Target, a DNA-binding transcriptional regulator of the MarR family, from Hyphomicrobiales: MSENSAQTGATRELLRPRAIFFLNQANHAVRSRFEAALSEVEMTAIQYTVLSVIGRHDGLSSAELSRRFFVTPQTMNELIAGLQRRNLIVRTADPANKRILRMSVTAEGRELLRQCDELADRIERDVFRNMSDEEYHMLARLTRQLAHELRTRNETEA
Starting binder, a 76-residue minibinder: PRSELSLQELFDELFMMGLFLSFIPPSDGLKEEGLEFLEEFAEEFEEFVRENPDVDEEEVEEFRENLDFFEDMIRQ

Computed backbone of the complex, before any changes:
């Protein structure tokens, strides 16, 4: 079917409440469940992301983390201090430049990451448990396509 | 040793950055540094693709699109 005049097919009767409302409600519900699950192991989503990146990249400095997460060094140092107080990371002087502290995840931090990864997988499965595989993949495709389409319009219309 | 990450690990890192940003938006004062990091990350990904010619073309394009999405988010 080729596109015709803009009035045909563009006048779909809209849902009430609107689909945007349901999208926002679903996002809120999923994020709430994710945070609740992480809180059972005394983690926030923010701490999980930072610890995960340190674990994947042994030896990062706080400055390098600040760049990766787009936050000030002060904000990143506060997050790092929290992880260090919990014995989830250690900071070691760089042998070549003792003014740089390099971070590594401790054995306790590795175990906590494993638990968080398992919780994240369970939440994904549980949240979508009543969807068929086709519906699950369609939802992922449609939401990704929407985000991409709106990003592309911003570049063209700016 | 450079670029020992698998394709799955590269996607995981991208998604961890996205998860973080859903709670803490980028600092305005760090946009240039953040864009520099994304450029370095993109080059690491492209090196992975060059070293792994059998990688699924759709996954490569998906990764590139996600990088473009993060770049646009930071520029705003």
């Amino acid at each position: 079917m080729s596109e015709n005049s803009a009035q045909t097919g563009a006048t779909r009767e809209l849902l009430r409440p609107r689909a945007i409302f349901f999208l926002n409600q679903a996002n809120h519900a999923v994020r709430s469940r994710f945070e609740a699950a992480l809180s059972e192991v005394e983690m926030t989503a923010i701490q999980y992301t930072v610890l995960s990146v340190i674990g994947r990249h042994d030896g990062l400095s706080s400055a390098e983390l600040s760049r990766r997460f787009f936050v000030t060094p002060q904000t990143m140092n506060e997050l790092i201090a929290g992880l260090q107080r919990r014995n989830l990371i250690v900071r070691t002087a760089d042998p070549a430049n003792k003014r740089i502290l390099r971070m590594s995840v401790t054995a306790e931090g590795r175990e906590l990451l494993r638990q968080c990864d398992e919780l994240a997988d369970r939440i994904e499965r549980d949240v979508f448990r009543n969807m068929s595989d086709e519906e699950y993949h369609m939802l992922a495709r449609l939401t990704r396509q929407l985000a991409h389409e709106l990003r592309t319009r911003n570049e063209t219309e700016a | 040793p450079r670029s020992e990450l698998s394709l799955q690990e590269l996607f995981d890192e991208l998604f961890m950055m996205g998860l973080f940003l859903s709670f803490i938006p980028p600092s305005d004062g760090l946009k240039e540094e953040g864009l520099e990091f994304l450029e370095e990350f993109a080059e690491e990904f492209e090196e992975f693709v060059r070293e792994n010619p059998d990688v699924d073309e759709e996954e490569v394009e998906e990764f590139r699109e996600n990088l473009d999405f993060f770049e646009d988010m930071i520029r705003q």

The binding site on the target has several characters at once. Ile46, Thr49, Val50, Phe69, Val71 and Leu79 form a mostly greasy patch, with Phe34, Ala45 and Tyr48 nearby. Phe70 sits on a loop. Around these lie many positive charges: Arg31, Arg56, Arg67, Arg68, Arg144 and Arg151. The binder is three helices joined by loops. In the starting model, helix 1 supplies most of the contacts, with Phe20 on the greasy patch and Phe23 against Arg31, Glu35, Ala45 and Ile46. The loop after it runs along Phe70, Val71 and Thr72, and helix 3 lies near Arg144 and Arg151.

Structures and outcomes alike are computed, not measured: each effect comes from comparing the interface scores that a structure prediction model gives. In each round, mutations are made on the best design so far, which we call the parent.

The first round makes one mutation, E4G, in the loop before helix 1. The binder's Glu4 has no lasting contact with the target. For the binder in complex with the target, the E4G variant is predicted to be an affinity-neutral change, so the parent stays as it is. Gly4 touches nothing either, which probably explains the small effect. Elsewhere, the binder's Glu13 gains a salt bridge with Arg56, while Glu62 no longer packs against Arg144.

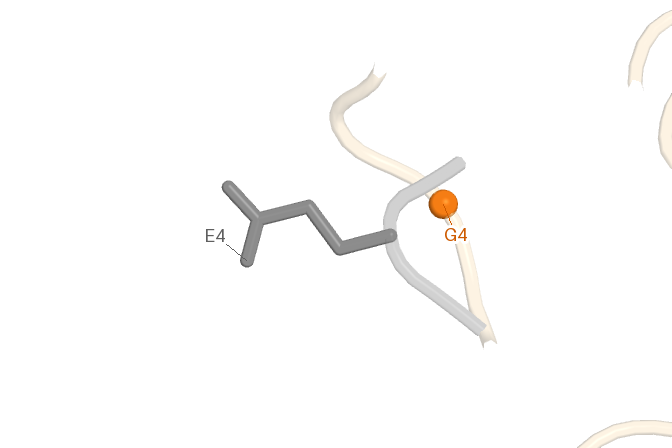
Close-up of E4G, with the old side chain in gray and the new residue in orange; no target residue, which would be blue, is close enough to be drawn. Only one of the repeated predictions is pictured each time, with dashes for its possible hydrogen bonds; some don't hold up in repeat predictions, and the text doesn't count them.

The next round is L30M, in the loop between helices 1 and 2. The parent's Leu30 packs against the target's Val71 and Thr72. It seems that the L30M variant binds the target far more strongly than the parent, as predicted, and it becomes the new parent. Met30 keeps both contacts and adds Ser66 and Phe70. A likely reason is that methionine's longer, flexible side chain covers more of this surface.

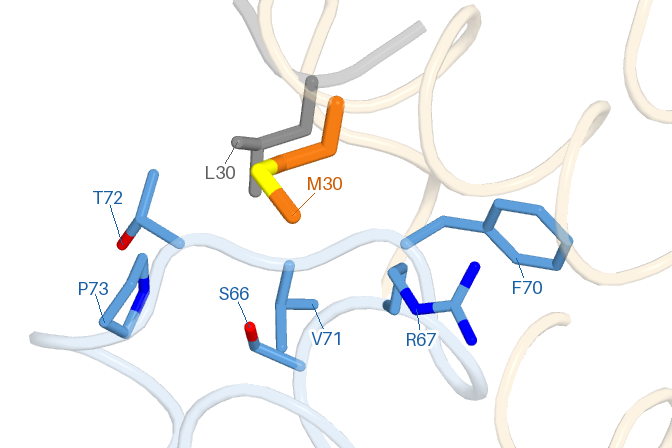
Close-up of L30M, with the target's Ser66, Arg67, Phe70, Val71, Thr72 and Pro73.

Now M73L, near the end of helix 3. Met73 only grazes the target's Arg151. Here's the takeaway for M73L: predicted binding holds steady, and the parent is unchanged. Leu73 has no lasting contact with the target. Since so little contact was there to lose, a small effect is reasonable.

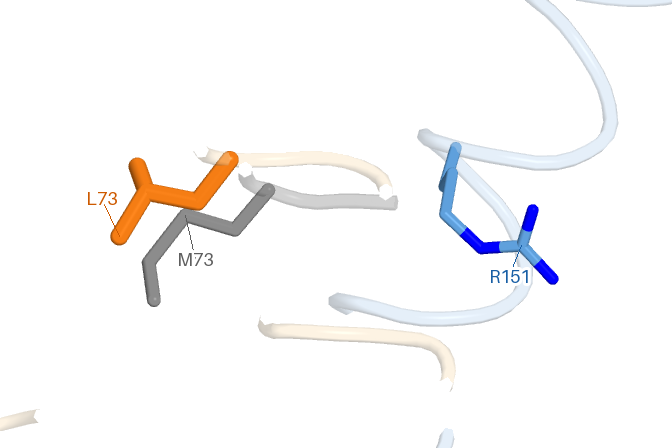
Close-up of M73L, with the target's Arg151.

This round combines four mutations: E9L, S27N, M30I and F69R. In the parent, Glu9 brushes Arg56, Ser27 shares a backbone-to-backbone hydrogen bond with Phe70, Met30 covers Ser66, Phe70, Val71 and Thr72, and the binder's Phe69 packs against Ala147. For the binder in complex with the target, the combined variant is predicted to be a strongly affinity-reducing change, and it is set aside. Ile30 keeps only Phe70 and Val71, and Arg69 makes just slight contact with Ala147 and Arg151. Asn27 keeps the backbone bond and adds Thr72. One plausible factor is that Arg69 brings a positive charge close to Arg151, but the four effects can't be separated.

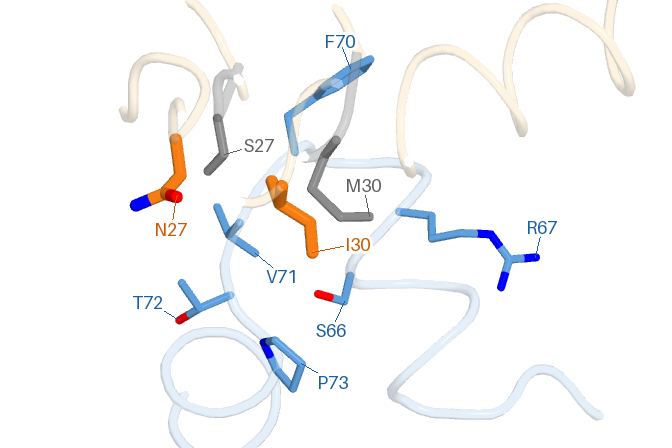
Close-up of M30I and S27N, with the target's Ser66, Arg67, Phe70, Val71, Thr72 and Pro73.

Three mutations come next: E9D and L21T on helix 1, and E62I on helix 3. Glu9 brushes Arg56, Leu21 packs against the target's Phe70, and Glu62 packs against Arg144. It seems that the E9D, L21T, E62I variant binds the target more strongly than the parent, by prediction, and all three mutations are carried forward. The new residues keep the old partners: Asp9 still brushes Arg56, Thr21 lies on Phe70, and Ile62 lies on Arg144. The binder's unchanged Glu58 also gains a salt bridge with Arg144, which may help, though no single mutation can claim the gain.

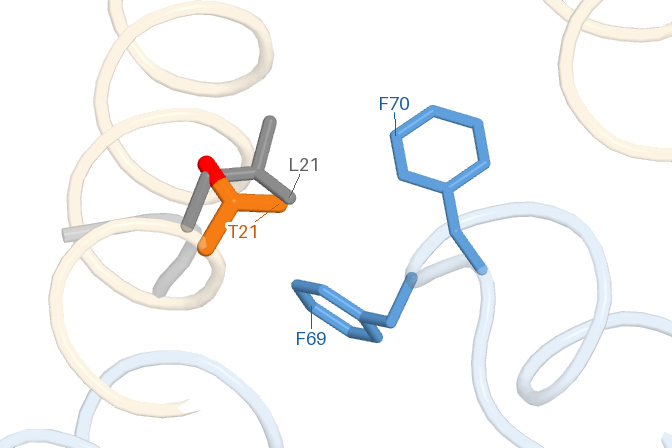
Close-up of L21T, with the target's Phe69 and Phe70.

The following round tries L19R, E33D and I74L together. Leu19 sits on helix 1 against Phe34 and Thr49, Glu33 brushes Arg67 from helix 2, and Ile74 packs against Phe70 from helix 3. Here's the takeaway for L19R, E33D, I74L: predicted binding deteriorates sharply, and the parent stands. The model can't settle on how this variant docks, so there are no new contacts to read. Placing a charged arginine where leucine met Phe34 is a likely contributor, but the round doesn't isolate it.

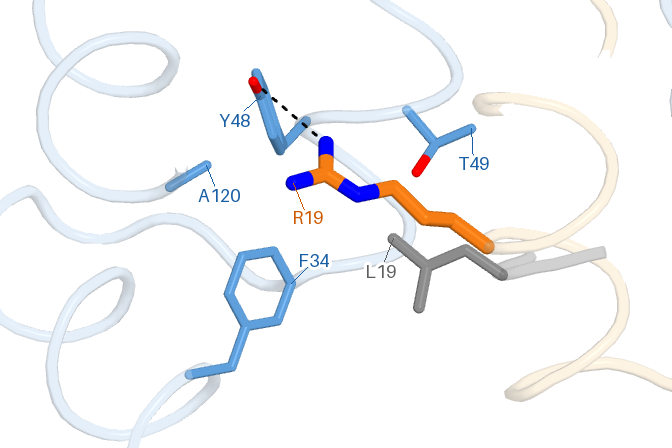
Close-up of L19R, with the target's Phe34, Tyr48, Thr49 and Ala120.

Another trio follows: F23R, S27N and F37V. Phe23, at the end of helix 1, packs against Arg31, Glu35, Ala45 and Ile46. Ser27 has its backbone bond to Phe70, and Phe37 on helix 2 packs against Arg67 and Arg68. For the binder in complex with the target, the F23R, S27N, F37V variant is predicted to be a strongly affinity-reducing change, so nothing is kept. Again the docking is uncertain. Arg23 would put a positive charge near Arg31 in place of an aromatic ring, a plausible part of the loss.

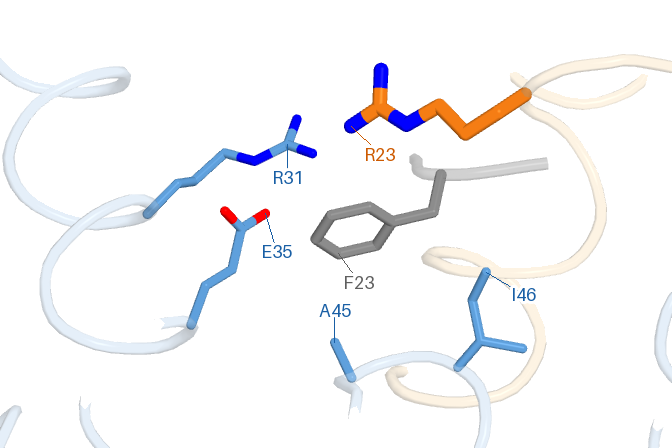
Close-up of F23R, with the variant laid onto the earlier design's pose and the target's Arg31, Glu35, Ala45 and Ile46 shown.

A single mutation, E36F, is next. Glu36 on helix 2 makes only a light contact with Arg67. It seems that the E36F variant binds the target about as strongly as the parent, according to the prediction, and it isn't adopted. Phe36 finds no lasting partner. Met30 gains contact with Arg67, but Met17 and Thr21 lose Phe70, and Glu40 loses its salt bridge with Arg67. Those shifts may roughly cancel.

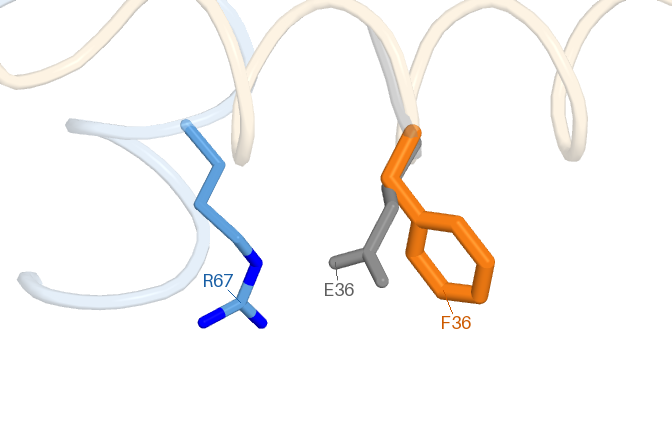
Close-up of E36F, with the target's Arg67.

The next pair is G34Y and E61A. Gly34, in helix 2, lies lightly against Arg67 and Phe70, while Glu61 on helix 3 has no lasting contact. Here's the takeaway for G34Y, E61A: predicted binding deteriorates sharply, and the parent remains. Tyr34 does pack against Phe70, and Ala61 touches nothing, but the binder's Phe69 loses Ala147. Tyrosine's bulk may force a shift where glycine left room, though the pair was never split.

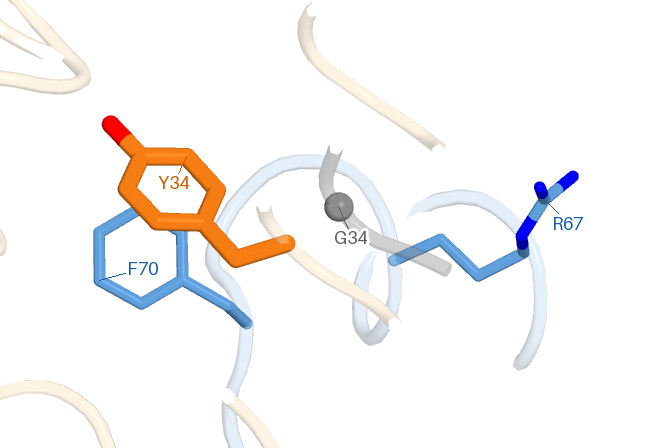
Close-up of G34Y, with the target's Arg67 and Phe70.

Three mutations toward greasy residues follow: S27I, E61L and E65L. Ser27 has the backbone bond to Phe70, Glu61 is free of the target, and Glu65 forms a salt bridge with Arg144 and packs against His148. For the binder in complex with the target, the S27I, E61L, E65L variant is predicted to be an affinity-reducing change, and it is dropped. Ile27 keeps the backbone bond and adds Val71 and Thr72, and Leu65 keeps only His148. The binder's Phe69 also loses Ala147 and Arg151. Losing the negative charge opposite Arg144 may outweigh the added packing.

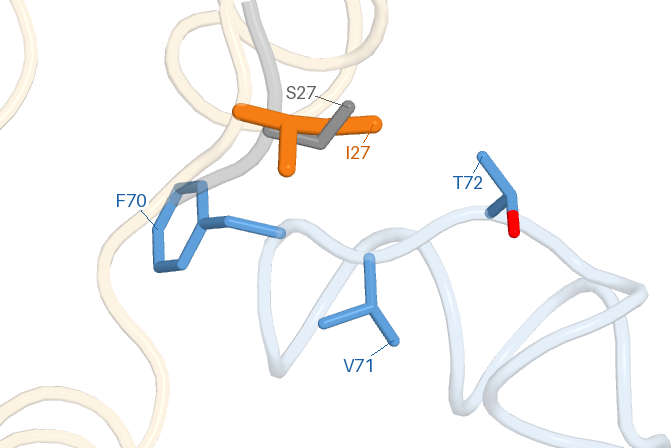
Close-up of S27I, with the target's Phe70, Val71 and Thr72.

This round pairs E58I with Q76Y. Glu58 holds a salt bridge with Arg144, while Gln76, at the binder's tail, touches nothing. It seems that the E58I, Q76Y variant binds the target about as strongly as the parent, in the model's estimate, and the parent is kept. Neither Ile58 nor Tyr76 makes lasting contact. The salt bridge is gone at little predicted cost, perhaps because Glu65 still faces Arg144.

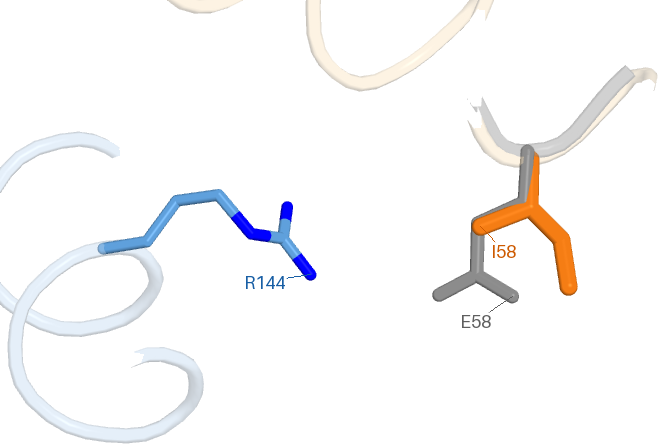
Close-up of E58I, with the target's Arg144.

Next come F20M and E33S. Phe20, in helix 1, packs against Ile46, Thr49, Val50, Phe69, Val71 and Leu79, while Glu33 only brushes Arg67. Here's the takeaway for F20M, E33S: predicted binding deteriorates sharply, and neither mutation is carried forward. Met20 keeps just Ile46 and Phe69, while Ser33 still brushes Arg67. The lost aromatic packing is the likelier cause, though E33S came along with it.

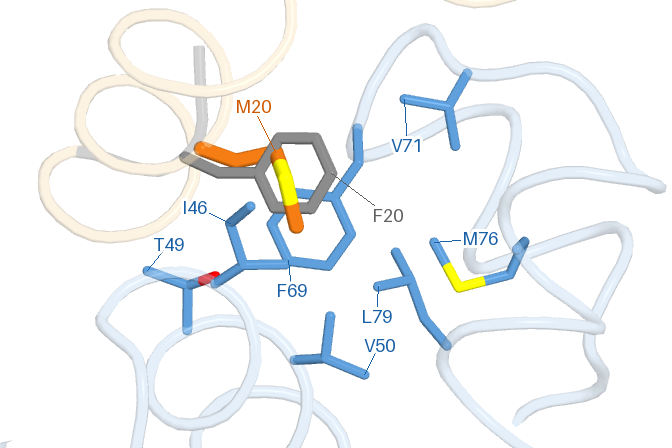
Close-up of F20M, with the target's Ile46, Thr49, Val50, Phe69, Val71, Met76 and Leu79.

Four mutations are then tried together: E13D, T21F, D68E and I74V. Glu13 hydrogen-bonds to His57 and forms a salt bridge with Arg68. Thr21 and Ile74 pack against Phe70, and Asp68 packs against Arg151. For the binder in complex with the target, this variant is predicted to be an affinity-neutral change, so the parent stays. Asp13 keeps its partners and adds a salt bridge with Arg56, while Glu68 gains one with Arg151. Phe21 and Val74 still lie on Phe70. Each new residue resembles the old one in charge or keeps its contact, which fits the small net effect.

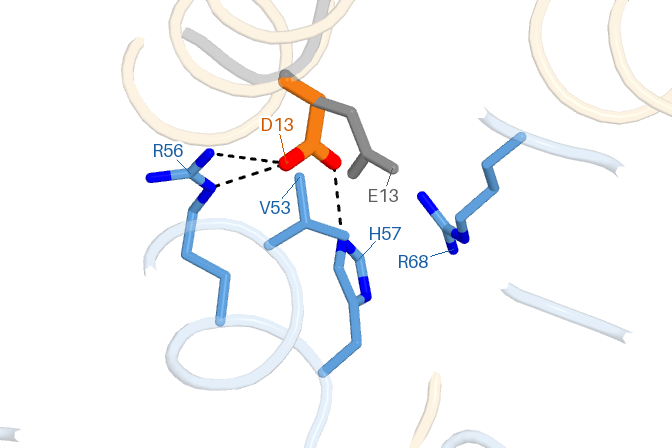
Close-up of E13D, with the target's Val53, Arg56, His57 and Arg68.

The next two mutations are Q8D, on helix 1, and S27A, in the loop. Gln8 makes no lasting contact, and Ser27 has its backbone bond to Phe70. It seems that the Q8D, S27A variant binds the target more strongly than the parent, as computed, and both mutations enter the new parent. Ala27 keeps the backbone bond, Asp8 still touches nothing steadily, and Glu13 gains contact with Val53. These contacts explain little of the gain, and the two mutations can't be told apart.

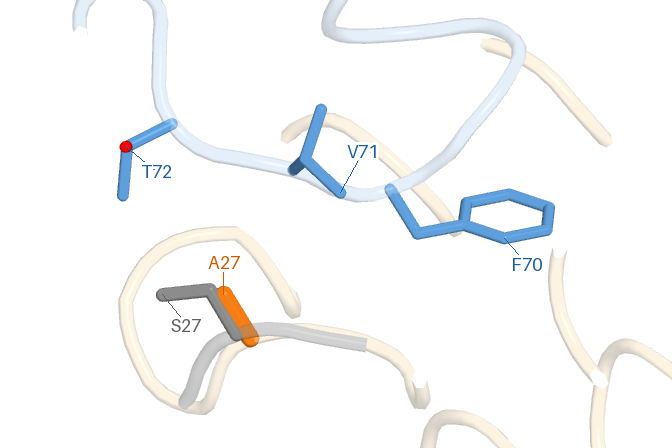
Close-up of S27A, with the target's Phe70, Val71 and Thr72.

Phe20 changes again in the next round, F20L, E58W and E61Y. It has the same six partners as before. Glu58 forms its salt bridge with Arg144, and Glu61 lightly touches that arginine. Here's the takeaway for F20L, E58W, E61Y: predicted binding deteriorates sharply, and the parent is retained. Leu20 reaches only Thr49 and Phe69, Trp58 barely meets Arg144, and Tyr61 meets nothing. As with methionine, a smaller, non-aromatic side chain probably fills the patch less well, although the other mutations may contribute.

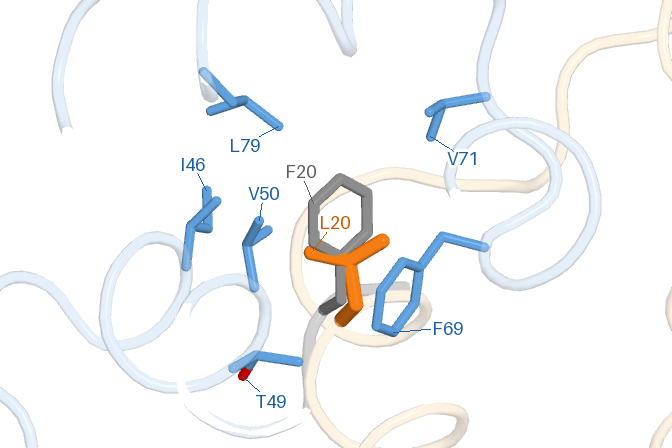
Close-up of F20L, with the target's Ile46, Thr49, Val50, Phe69, Val71 and Leu79.

Two neighbors on helix 1 change next, D12H and E13L. Asp12 forms a salt bridge with Arg56. Glu13 packs against Val53, hydrogen-bonds to His57 and forms a salt bridge with Arg68. For the binder in complex with the target, the D12H, E13L variant is predicted to be an affinity-neutral change, and it isn't kept. His12 hydrogen-bonds to Ser52 and still packs against Arg56, while Leu13 packs against Val53 and Arg68. The new contacts may offset the lost salt bridges.

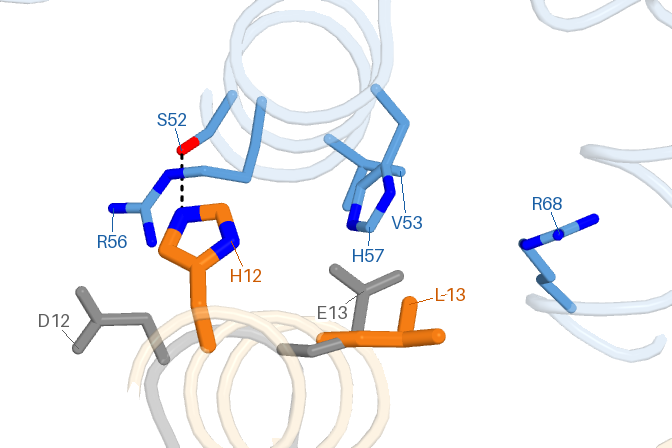
Close-up of E13L and D12H, with the target's Ser52, Val53, Arg56, His57 and Arg68.

Four mutations follow: M16L, P26K, E65I and D72E. Met16 packs against Tyr48, Thr49, Ser52 and Val53, and Pro26 against Phe70. Glu65 pairs with Arg144 and packs against His148, while Asp72 lies against Arg151 with the like-charged Glu155 nearby. It seems that the M16L, P26K, E65I, D72E variant binds the target far less strongly than the parent, in prediction, and the parent stays. The docking is too uncertain to give new contacts. Losing Glu65's charge beside Arg144 is one plausible factor among four.

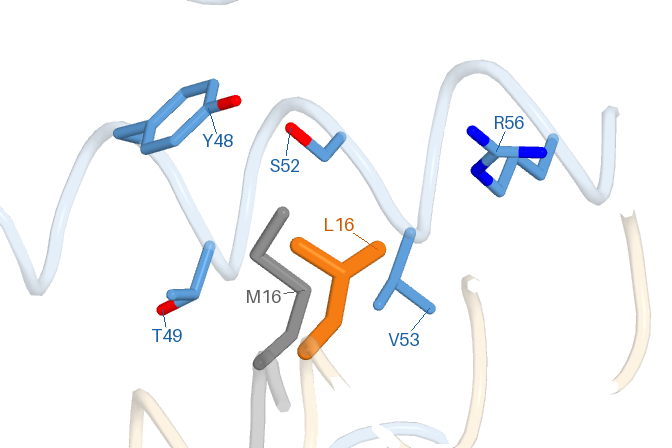
Close-up of M16L, with the target's Tyr48, Thr49, Ser52, Val53 and Arg56.

D12H and E13L return in the next round, joined by R2L and M73L. Asp12 and Glu13 have the contacts just described, and neither Arg2 nor Met73 touches the target steadily. Here's the takeaway for R2L, D12H, E13L, M73L: predicted binding improves, and all four mutations are adopted. His12 and Leu13 make the same contacts as when they were tried as a pair. Leu2 now brushes His57 and Arg68, and Leu73 touches nothing. Removing Arg2's positive charge from near Arg68 may help, but R2L was never tried alone.

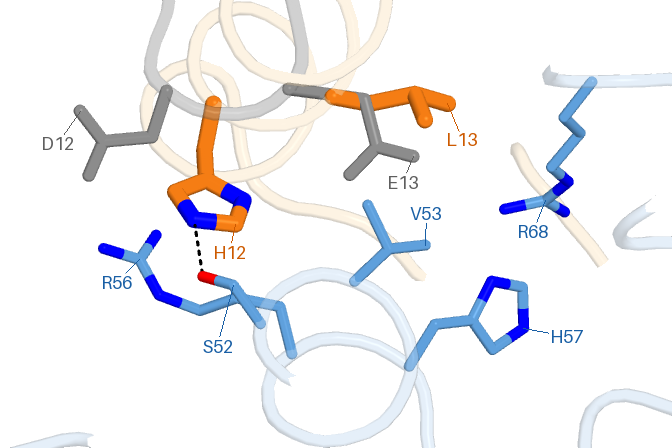
Close-up of E13L and D12H, with the target's Ser52, Val53, Arg56, His57 and Arg68.

That variant is the best design overall, and its binding is predicted to be far stronger than the start's. It carries R2L, Q8D, E9D, D12H, E13L, L21T, S27A, L30M, E62I and M73L.

Final binder: PLSELSLDDLFHLLFMMGLFTSFIPPADGMKEEGLEFLEEFAEEFEEFVRENPDVDEEEVEIFRENLDFFEDLIRQ

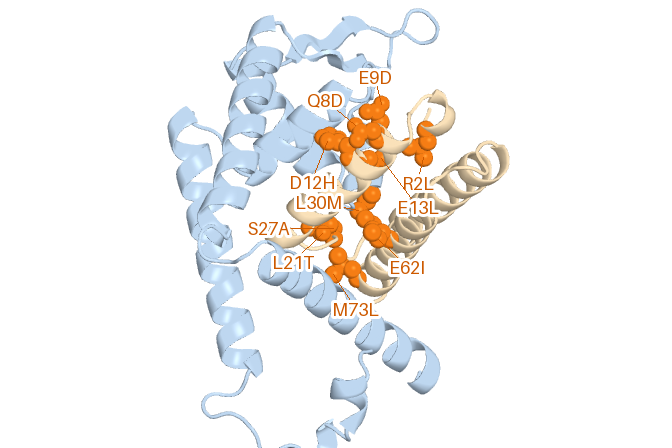
The whole final complex, with the target in pale blue, the binder in pale orange, and the side chains that differ from the start as orange spheres.

So what does this target want from a binder? The predictions favor a greasy face on helix 1. Position 20 gives the most consistent lesson: keep phenylalanine against Ile46, Thr49, Val50, Phe69, Val71 and Leu79, since both rounds that replace it, with methionine or leucine, fare far worse, albeit alongside other mutations. Leu19 and Phe23 also look worth keeping, and arginine at either place is best avoided, with the same caution. Met16 makes broad contacts, but its one replacement came in a crowded round.

In the loop, methionine at position 30 is the clearest gain, because L30M was tested alone. It suits the surface around Phe70, Val71 and Thr72. Position 27 needs its backbone bond to Phe70, yet asparagine and isoleucine keep that bond in losing combinations, so the bond alone isn't enough. Alanine is the favored choice so far. At position 21, threonine sits in the best design, and phenylalanine is tolerated within a neutral group.

The arginines call for selective use of negative charge. In the final model, Asp8 and Asp9 pair with Arg56, Glu40 with Arg67, and Glu58 and Glu65 with Arg144. Glu65 seems the one to protect, since both greasy replacements sit in losing rounds, whereas losing Glu58's salt bridge in E58I, Q76Y costs little. Not every acid is needed: His12 and Leu13 replace two of them in the best design, and Ile62 packs well against Arg144. On helix 3, the predictions advise against arginine at position 69, near Arg151. On helix 2, they advise caution about bulk at Gly34. Both warnings come from combined rounds, so testing those mutations singly would be a sensible next step.